# Minibinder mutations against flagellar basal-body rod protein FlgC

The target was flagellar basal-body rod protein FlgC from the PVC group.

Target sequence: MSENGVFPMLGISASALEAQAHKMRVIASNIANANTTKDANGEVFRRREVLFVEQLQRQIGGQRSGQPTVNGVRVDRTIEDESSLQRAYRPGHPEADTEGYVTLPNVNPMEEMVDMMIANRSYEANIAAMKSAKSMIAKALEIGK

Starting binder sequence: DLSGLSPEEIIEAARILLKLYKDFKLSKEQKKEIKKTIKKLIKYFKENFEPDEALEEIEKELN

Predicted structure:
């Protein structure tokens, strides 16, 4: 039969671990650029987010048409958040317009930090699951003595 | 604006960012961005709260 015990669990945990790590990197970039009014292209930074897709497992000769098997999640792409940019009154700012306003990124650093803490919690849980699975494999191999 | 975060949450955020900085595969640009963010959190904390040993350790590890 297709999947037993620990090995599929390791594949799902590794896929989820990679996805969460990438999400944390994107969130960190958003936080770092929360006040970037002029990037390398001369544009105001826009918040980015990660799109996930399900990764379907298929076996050679074992494909199941009516029952897709979900193996985990992987990053499909990083997209820009299309929400409106913020404006703040900062007349001394080098990027201030003639009315004294600066156009700022659509990043809320507090919300991004909360999202990062959530993503980190999931990342740590996946590490713990992988360690537990490795310990079970090691014990199973020891029984052969 | 960090006014909605407790001092404990600021320290936690700084720790997570330091973990990303030290332990993840990052480009040079990403490392610079994260280091800049950690420094902003440290500055904000020092301006608004009493000294904290955990934050001082993070600052030391960043240098």
């Amino acid at each position: 039969m297709s999947e037993n015990g620990v090995f599929p669990m390791l594949g799902i945990s590794a896929s989820a671990l990679e996805a969460q790590a990438h999400k944390m990197r994107v969130i960190a970039s958003n936080i770092a650029n929360a006040n970037t009014t002029k990037d390398a292209n001369g544009e105001v930074f826009r918040r980015r987010e990660v799109l996930f897709v399900e990764q379907l497992q298929r076996q050679i000769g074992g494909q199941r048409s009516g029952q897709p098997t979900v193996n985990g999640v992987r990053v499909d792409r990083t997209i820009e958040d299309e929400s409106s940019l913020q404006r703040a009154y900062r007349p001394g700012h080098p990027e201030a317009d003639t009315e004294g306003y600066v156009t700022l990124p659509n990043v809320n650093p507090m919300e991004e930090m909360v999202d990062m803490m959530i993503a980190n919690r999931s990342y740590e849980a996946n590490i713990a699951a992988m360690k537990s699975a490795k310990s079970m494999i090691a014990k199973a191999l020891e029984i052969g003595k | 604006d960090l006014s909605g975060l407790s001092p404990e949450e600021i320290i936690e955020a700084a720790r997570i960012l330091l973990k990303l900085y030290k332990d993840f595969k990052l480009s040079k640009e990403q490392k610079k961005e994260i280091k800049k963010t950690i420094k902003k959190l440290i500055k904000y904390f020092k301006e608004n709260f009493e000294p904290d040993e955990a934050l001082e350790e993070i600052e030391k590890e960043l240098n």

All structures and binding changes described here were computed predictions, and none was measured.

## The helical face

Introducing Glu9Ile, Thr37Ala and Ala54Glu into the starting binder improved predicted binding. The start had no reliable placement on the target, but this mutant did. Ile9, in binder helix 1, lay against the target's Met113 and Met117, while Ala37, in helix 2, met the target's Ile31 and Ala32. Glu54, in helix 3, made no lasting contact. Presenting nonpolar side chains to nonpolar patches probably helped, although no mutation was tested separately. The mutant became the parent.

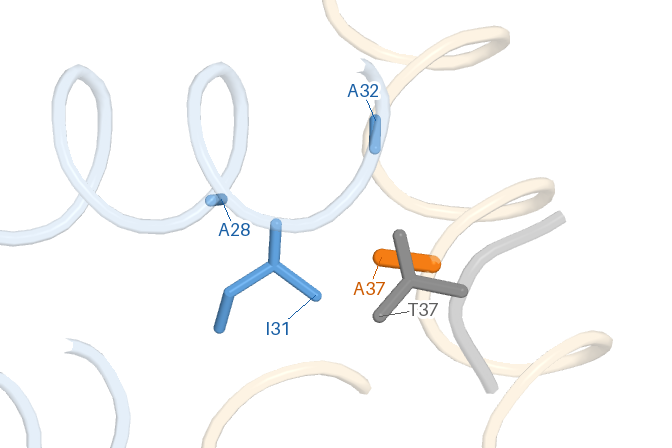
Thr37Ala beside the target's Ala28, Ile31 and Ala32, with the old side chain in gray, the new one in orange and target residues in blue. Throughout, dashed lines are the polar contacts of just the one model drawn; some don't hold up in repeat predictions, and the text doesn't count them.

The next mutant carried Leu41Phe, and its predicted binding was far worse. In the parent, Leu41 of helix 2 rested on the target's Met113. With phenylalanine, the binder could no longer be placed reliably, perhaps because a rigid ring needed more room than the site offered. Leu41 was retained.

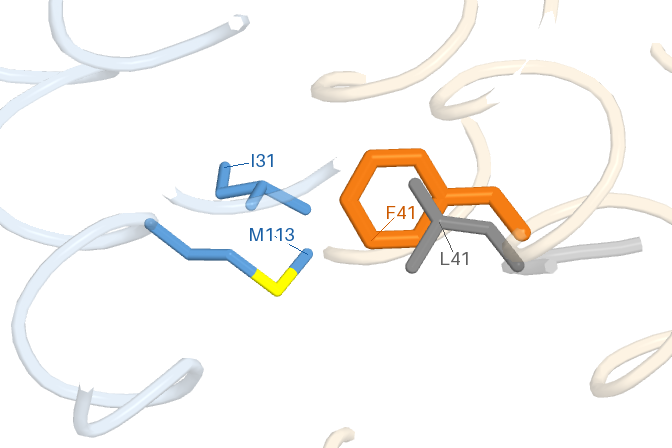
Leu41Phe with the target's Ile31 and Met113.

Edited by Leu26Phe and Glu33Tyr, the parent was expected to bind much less strongly. The binder's loop residue Leu26 had touched the target's Arg25, and Glu33 in helix 2 had hydrogen-bonded to the target's Ser29 and Asn33. The mutant had no dependable pose and was dropped. Replacing a carboxylate with a bulky phenol could have broken those bonds, but this pair alone did not separate the two effects.

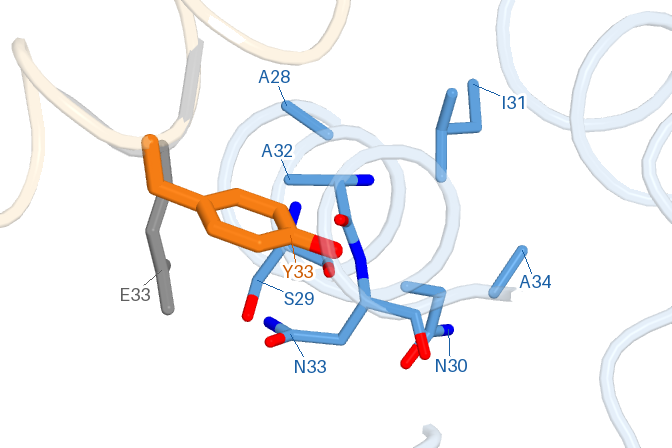
Glu33Tyr laid onto the parent's pose, near the target's Ser29, Ala32 and Asn33.

## Helix 1 and its surroundings

Introducing Ile16Leu brought a large decline in predicted binding. Ile16 in binder helix 1 had nestled against the target's Met116, Met117 and Asn120, whereas the leucine mutant found no convincing position. The two side chains have the same size but branch at different carbons, so this patch seemed to select for shape as well as hydrophobicity. Ile16 stayed.

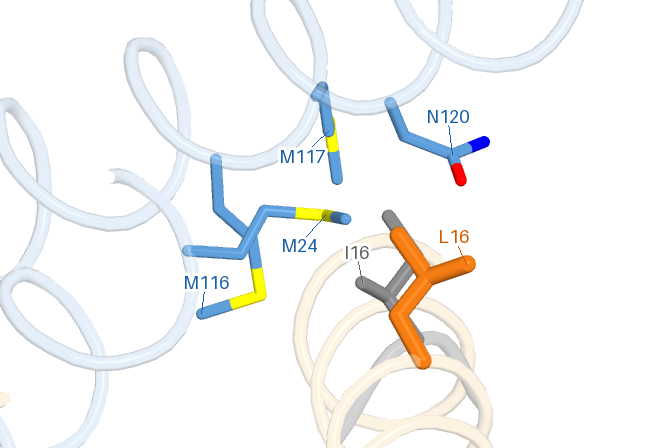
Ile16Leu among the target's Met24, Met116, Met117 and Asn120.

For Leu2Tyr, Leu5Phe and Lys19Gln together, the prediction was that binding worsened. In the binder's N-terminal loop, Tyr2 gave up leucine's contact with the target's Pro109. Phe5 reached that proline while keeping Leu5's contacts with the target's Met110 and Met113. In helix 1, Lys19 had formed a hydrogen bond to the target's Asn120 and a salt bridge with its Glu124, and neutral Gln19 kept neither. That loss plausibly outweighed anything the new ring added, and the parent was kept.

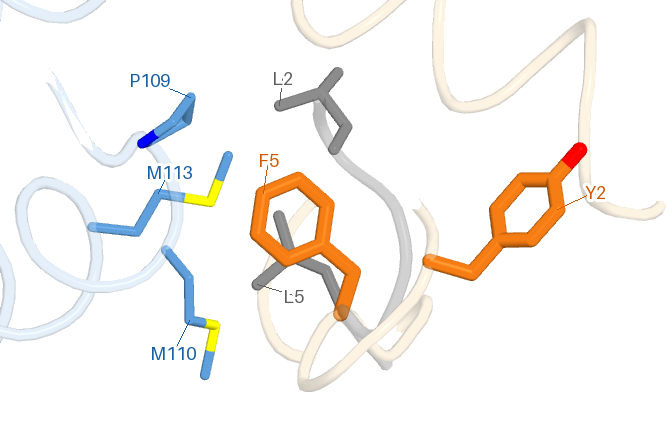
Leu5Phe and Leu2Tyr near the target's Pro109, Met110 and Met113.

## Helix 2 and the loop before it

With Leu41Gly, the binder was predicted to hold the target far less strongly. Glycine removed the side chain that had touched the target's Met113, and no trustworthy pose remained. Glycine also makes a helix more flexible, so the damage may have involved helix 2 itself as much as the missing contact. The mutation was discarded.

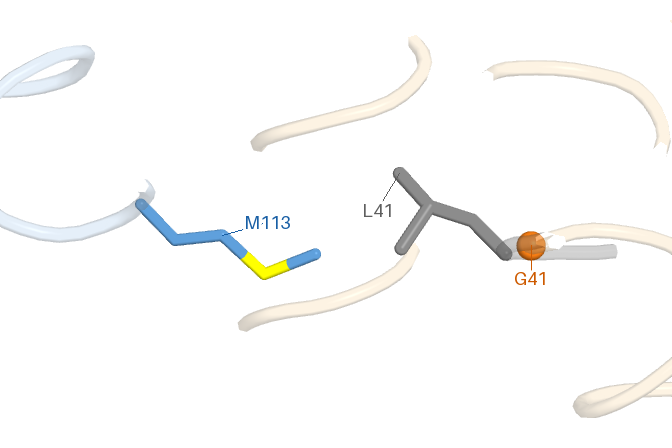
Leu41Gly beside the target's Met113.

Introducing Lys40Arg produced essentially no shift in predicted binding. Lys40 in binder helix 2 had donated a hydrogen bond to the backbone of the target's Ala32, and arginine bonded to the backbone of neighbouring Ile31 instead. One long, positive donor apparently stood in for another, and the parent was unchanged.

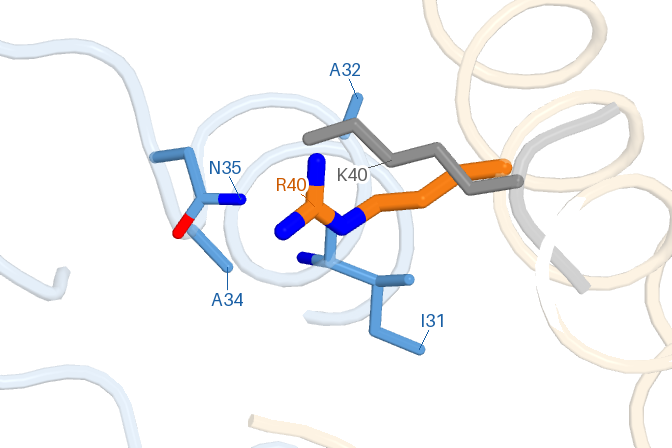
Lys40Arg near the target's Ile31, Ala32, Ala34 and Asn35.

Another mutant combined Glu12Gly, Gln30Asn and Glu33Ala, and modelled binding fell sharply. Glu12 in binder helix 1 had leaned on the target's Met117, and Gln30 in helix 2 had only grazed the target's Arg25. Alanine could not reproduce the hydrogen bonds from the binder's Glu33 to the target's Ser29 and Asn33. The mutant lacked a reliable pose and was set aside. Suspicion again fell on the loss of Glu33, though a glycine in helix 1 could also have contributed.

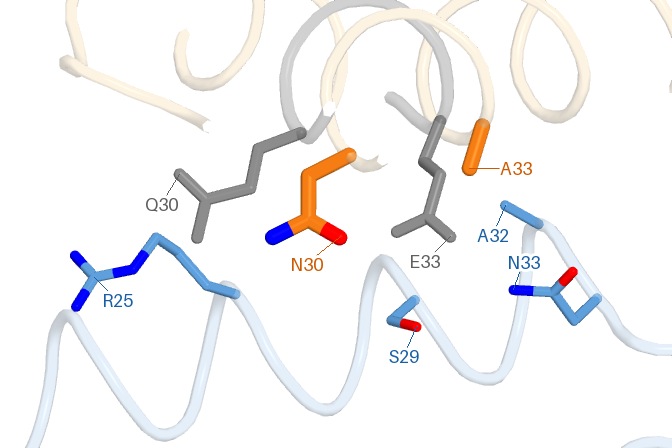
Glu33Ala and Gln30Asn with the target's Arg25, Ser29, Ala32 and Asn33.

Given Leu2Asn, Phe24Leu and Leu41Ala, the binder was expected to bind about as strongly as the parent. Asn2 no longer met the target's Pro109, and Ala41 only brushed the target's Met113. In the binder's loop, Leu24 lost the phenylalanine's contacts with the target's Ala21, Met24 and Tyr123. Elsewhere, the binder's Leu5 left the target's Met113, and its Lys19 and Lys40 lost their hydrogen bonds.

New packing may have compensated: the binder's Ile9, Ile10 and Ala37 reached the target's Val114, Met113 and Ala28, respectively. Tolerance of helix-friendly alanine at position 41, at least in this combination, suggested that glycine had cost more than side-chain contact. The mutant was not adopted.

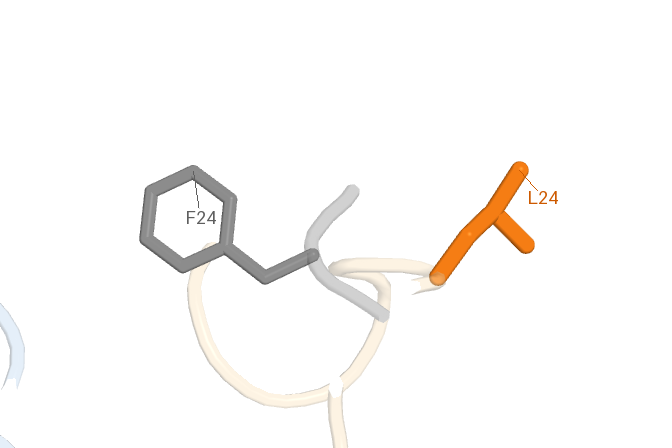
Phe24Leu, with the parent laid onto the mutant's pose and no target residue close enough to be drawn.

Introducing Phe24Tyr and Ala37Tyr led to a steep decline in predicted binding, and the pair was rejected. The model could not settle on a pose. Tyr24 added a hydroxyl to the binder ring that had lain against the target's Ala21, Met24 and Tyr123. Tyr37 put a large ring where a methyl group had fitted against the target's Ile31 and Ala32. Crowding there was a likely cause, though it was not isolated.

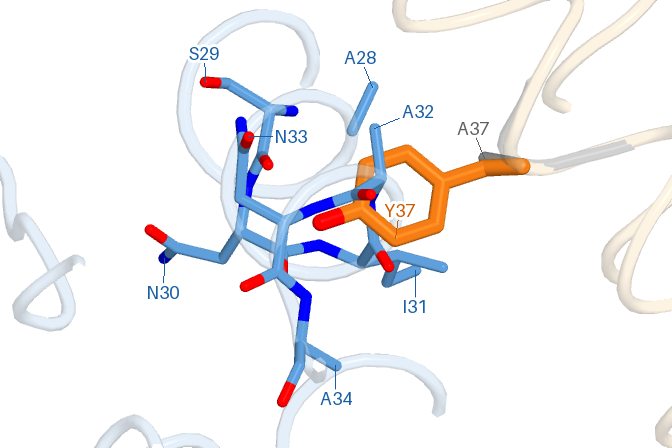
Ala37Tyr laid onto the parent's pose, near the target's Ala28, Ile31 and Ala32.

## Side chains across both helices

When Ile9Trp was paired with Lys36Tyr, predicted binding worsened. The binder's Ile9 had contacted the target's Met113 and Met117, while Lys36 in helix 2 had lain against the target's Ala32 and hydrogen-bonded to its backbone. With both aromatics in place, the pose became uncertain. Either tryptophan's bulk or the loss of lysine's flexible donor could have been responsible, and neither mutation was kept.

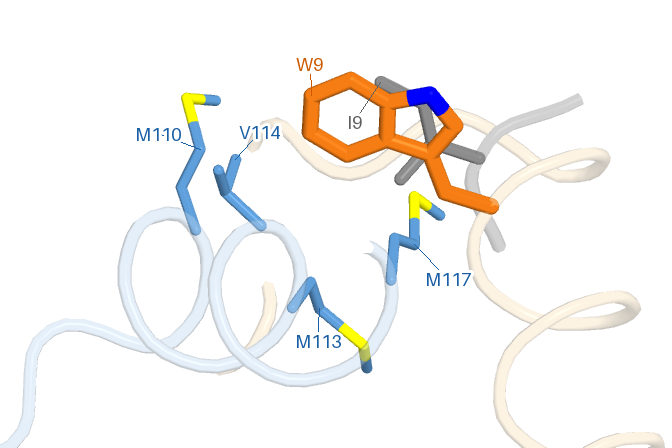
Ile9Trp among the target's Met110, Met113, Val114 and Met117.

Edited by Phe24Met, Ile34Val and Ala37Ser, the parent was predicted to bind far less strongly, so it was left as it was. The mutant had no credible placement. Methionine removed the binder's loop ring, and valine shortened a helix 2 residue that had scarcely reached the target's Ala28. Serine brought a hydroxyl to the nonpolar contact with the target's Ile31 and Ala32. Since leucine had been tolerated at binder position 24, added polarity at 37 was a reasonable but unproven explanation.

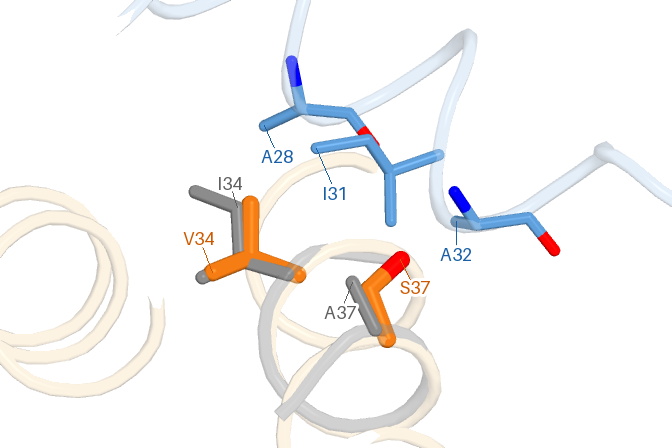
Ala37Ser and Ile34Val laid onto the parent's pose, beside the target's Ala28, Ile31 and Ala32.

Introducing Lys36Arg left predicted binding about where it had been. Arginine preserved the hydrogen bond to the backbone of the target's Ala32 and added one to the target's Asn33, but lost lysine's packing against Ala32. The exchange appeared to balance out, so the extra bond brought no clear benefit. Lys36 remained.

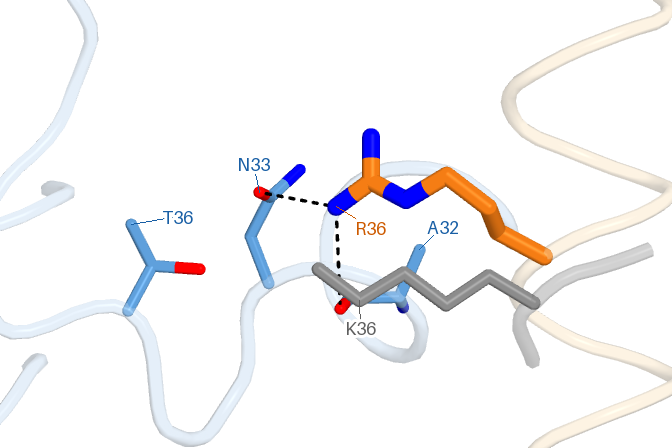
Lys36Arg with the target's Ala32, Asn33 and Thr36.

The Lys19Glu mutant was computed to bind far worse and was discarded. The binder's Lys19 had bonded to the target's Asn120 and paired with its Glu124. Glutamate would have set one negative charge against another, and no reliable pose emerged. Together with the milder decline of the mutant containing Gln19, this suggested a preference for positive charge here.

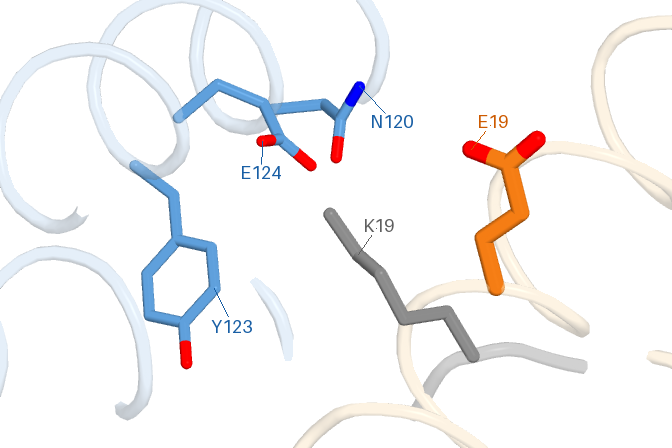
Lys19Glu near the target's Asn120, Tyr123 and Glu124.

## The loops and the Ile31–Ala32 patch of the target

With Leu2His and Leu26Phe, the binder was expected to bind much more strongly, and this mutant became the parent. His2 lost leucine's contact with the target's Pro109, while Phe26 kept the contact with the target's Arg25. The binder's Ile10, Gln30 and Ala37 gained packing on the target's Met113, Arg25 and Ala28, respectively, although its Lys40 lost the backbone hydrogen bond.

An aromatic face can lie favorably along an arginine and may have helped seat both helices, but the gain could not be assigned to one mutation. The result also pointed to Glu33Tyr as the likelier problem in the earlier mutant containing Phe26.

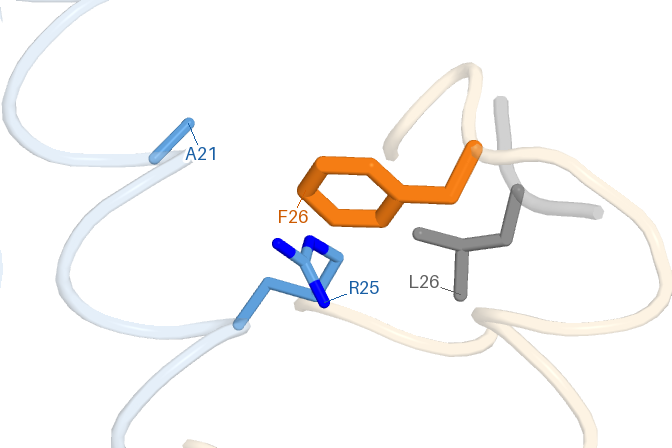
Leu26Phe beside the target's Ala21 and Arg25.

Introducing Lys40Val into this parent improved predicted binding, and the mutation was carried forward. By then, the binder's Lys40 merely rested on the target's Ala32. Valine packed against both Ile31 and Ala32 of the target, and the binder's Phe24 picked up contact with the target's Met24. A compact hydrophobe apparently suited this patch better than a long, charged side chain lacking a bonding partner.

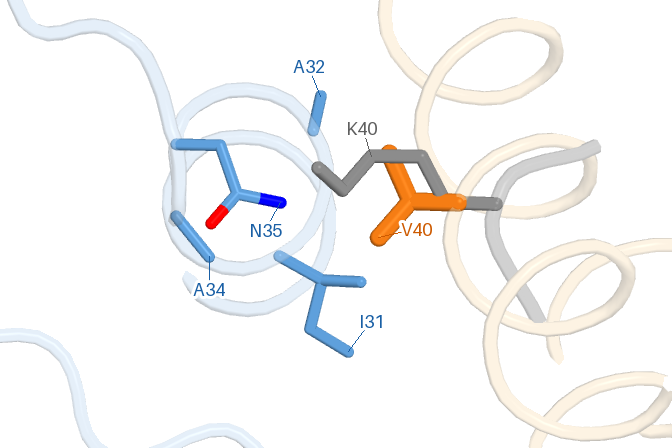
Lys40Val near the target's Ile31, Ala32, Ala34 and Asn35.

## What the target favored

The best design was the Lys40Val mutant, which also carried Leu2His, Glu9Ile, Leu26Phe, Thr37Ala and Ala54Glu. It had a confidently modelled interface and far better predicted binding than the start.

Its sequence: DHSGLSPEIIIEAARILLKLYKDFKFSKEQKKEIKKAIKVLIKYFKENFEPDEELEEIEKELN

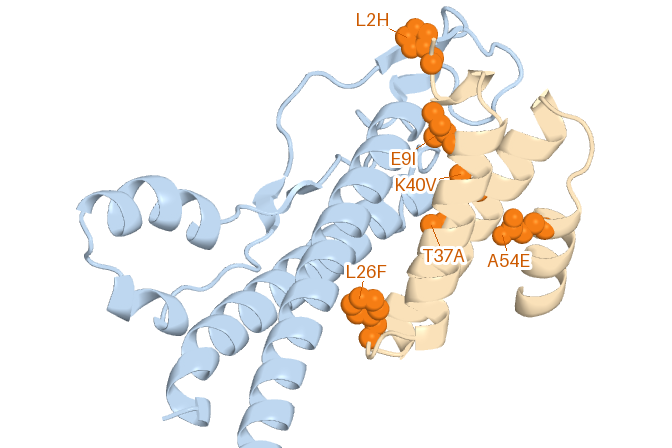
The final complex, with the target in pale blue, the binder in pale orange and side chains that differ from the start as orange spheres.

The predictions favored a closely fitted, mostly nonpolar face. On binder helix 1, Ile9, Ile10 and Ala13 covered the target's Met113, while Ile16, Leu17 and Leu20 gathered around its Met116. On helix 2, small Ala37, compact Val40 and Leu41 met the target's Ile31, with the first two also covering its Ala32. In the connecting loop, Phe26 lay on the target's Ala21 and Arg25, and Phe24 reached its Met24 and Tyr123, though the latter ring appeared less essential.

The favored polar contacts were a positive side chain at binder position 19, facing the target's Asn120 and Glu124, and a hydrogen-bond acceptor such as glutamate at 33, facing the target's Ser29 and Asn33. Binder position 36 accepted lysine or arginine.

The clearest changes to avoid in the binder were leucine at 16, a negative charge at 19, and phenylalanine or glycine at 41. On weaker evidence from combined mutations, the predictions also disfavored replacing Glu33, placing a bulky or polar side chain at 37, and putting large aromatics at 9 and 36 together.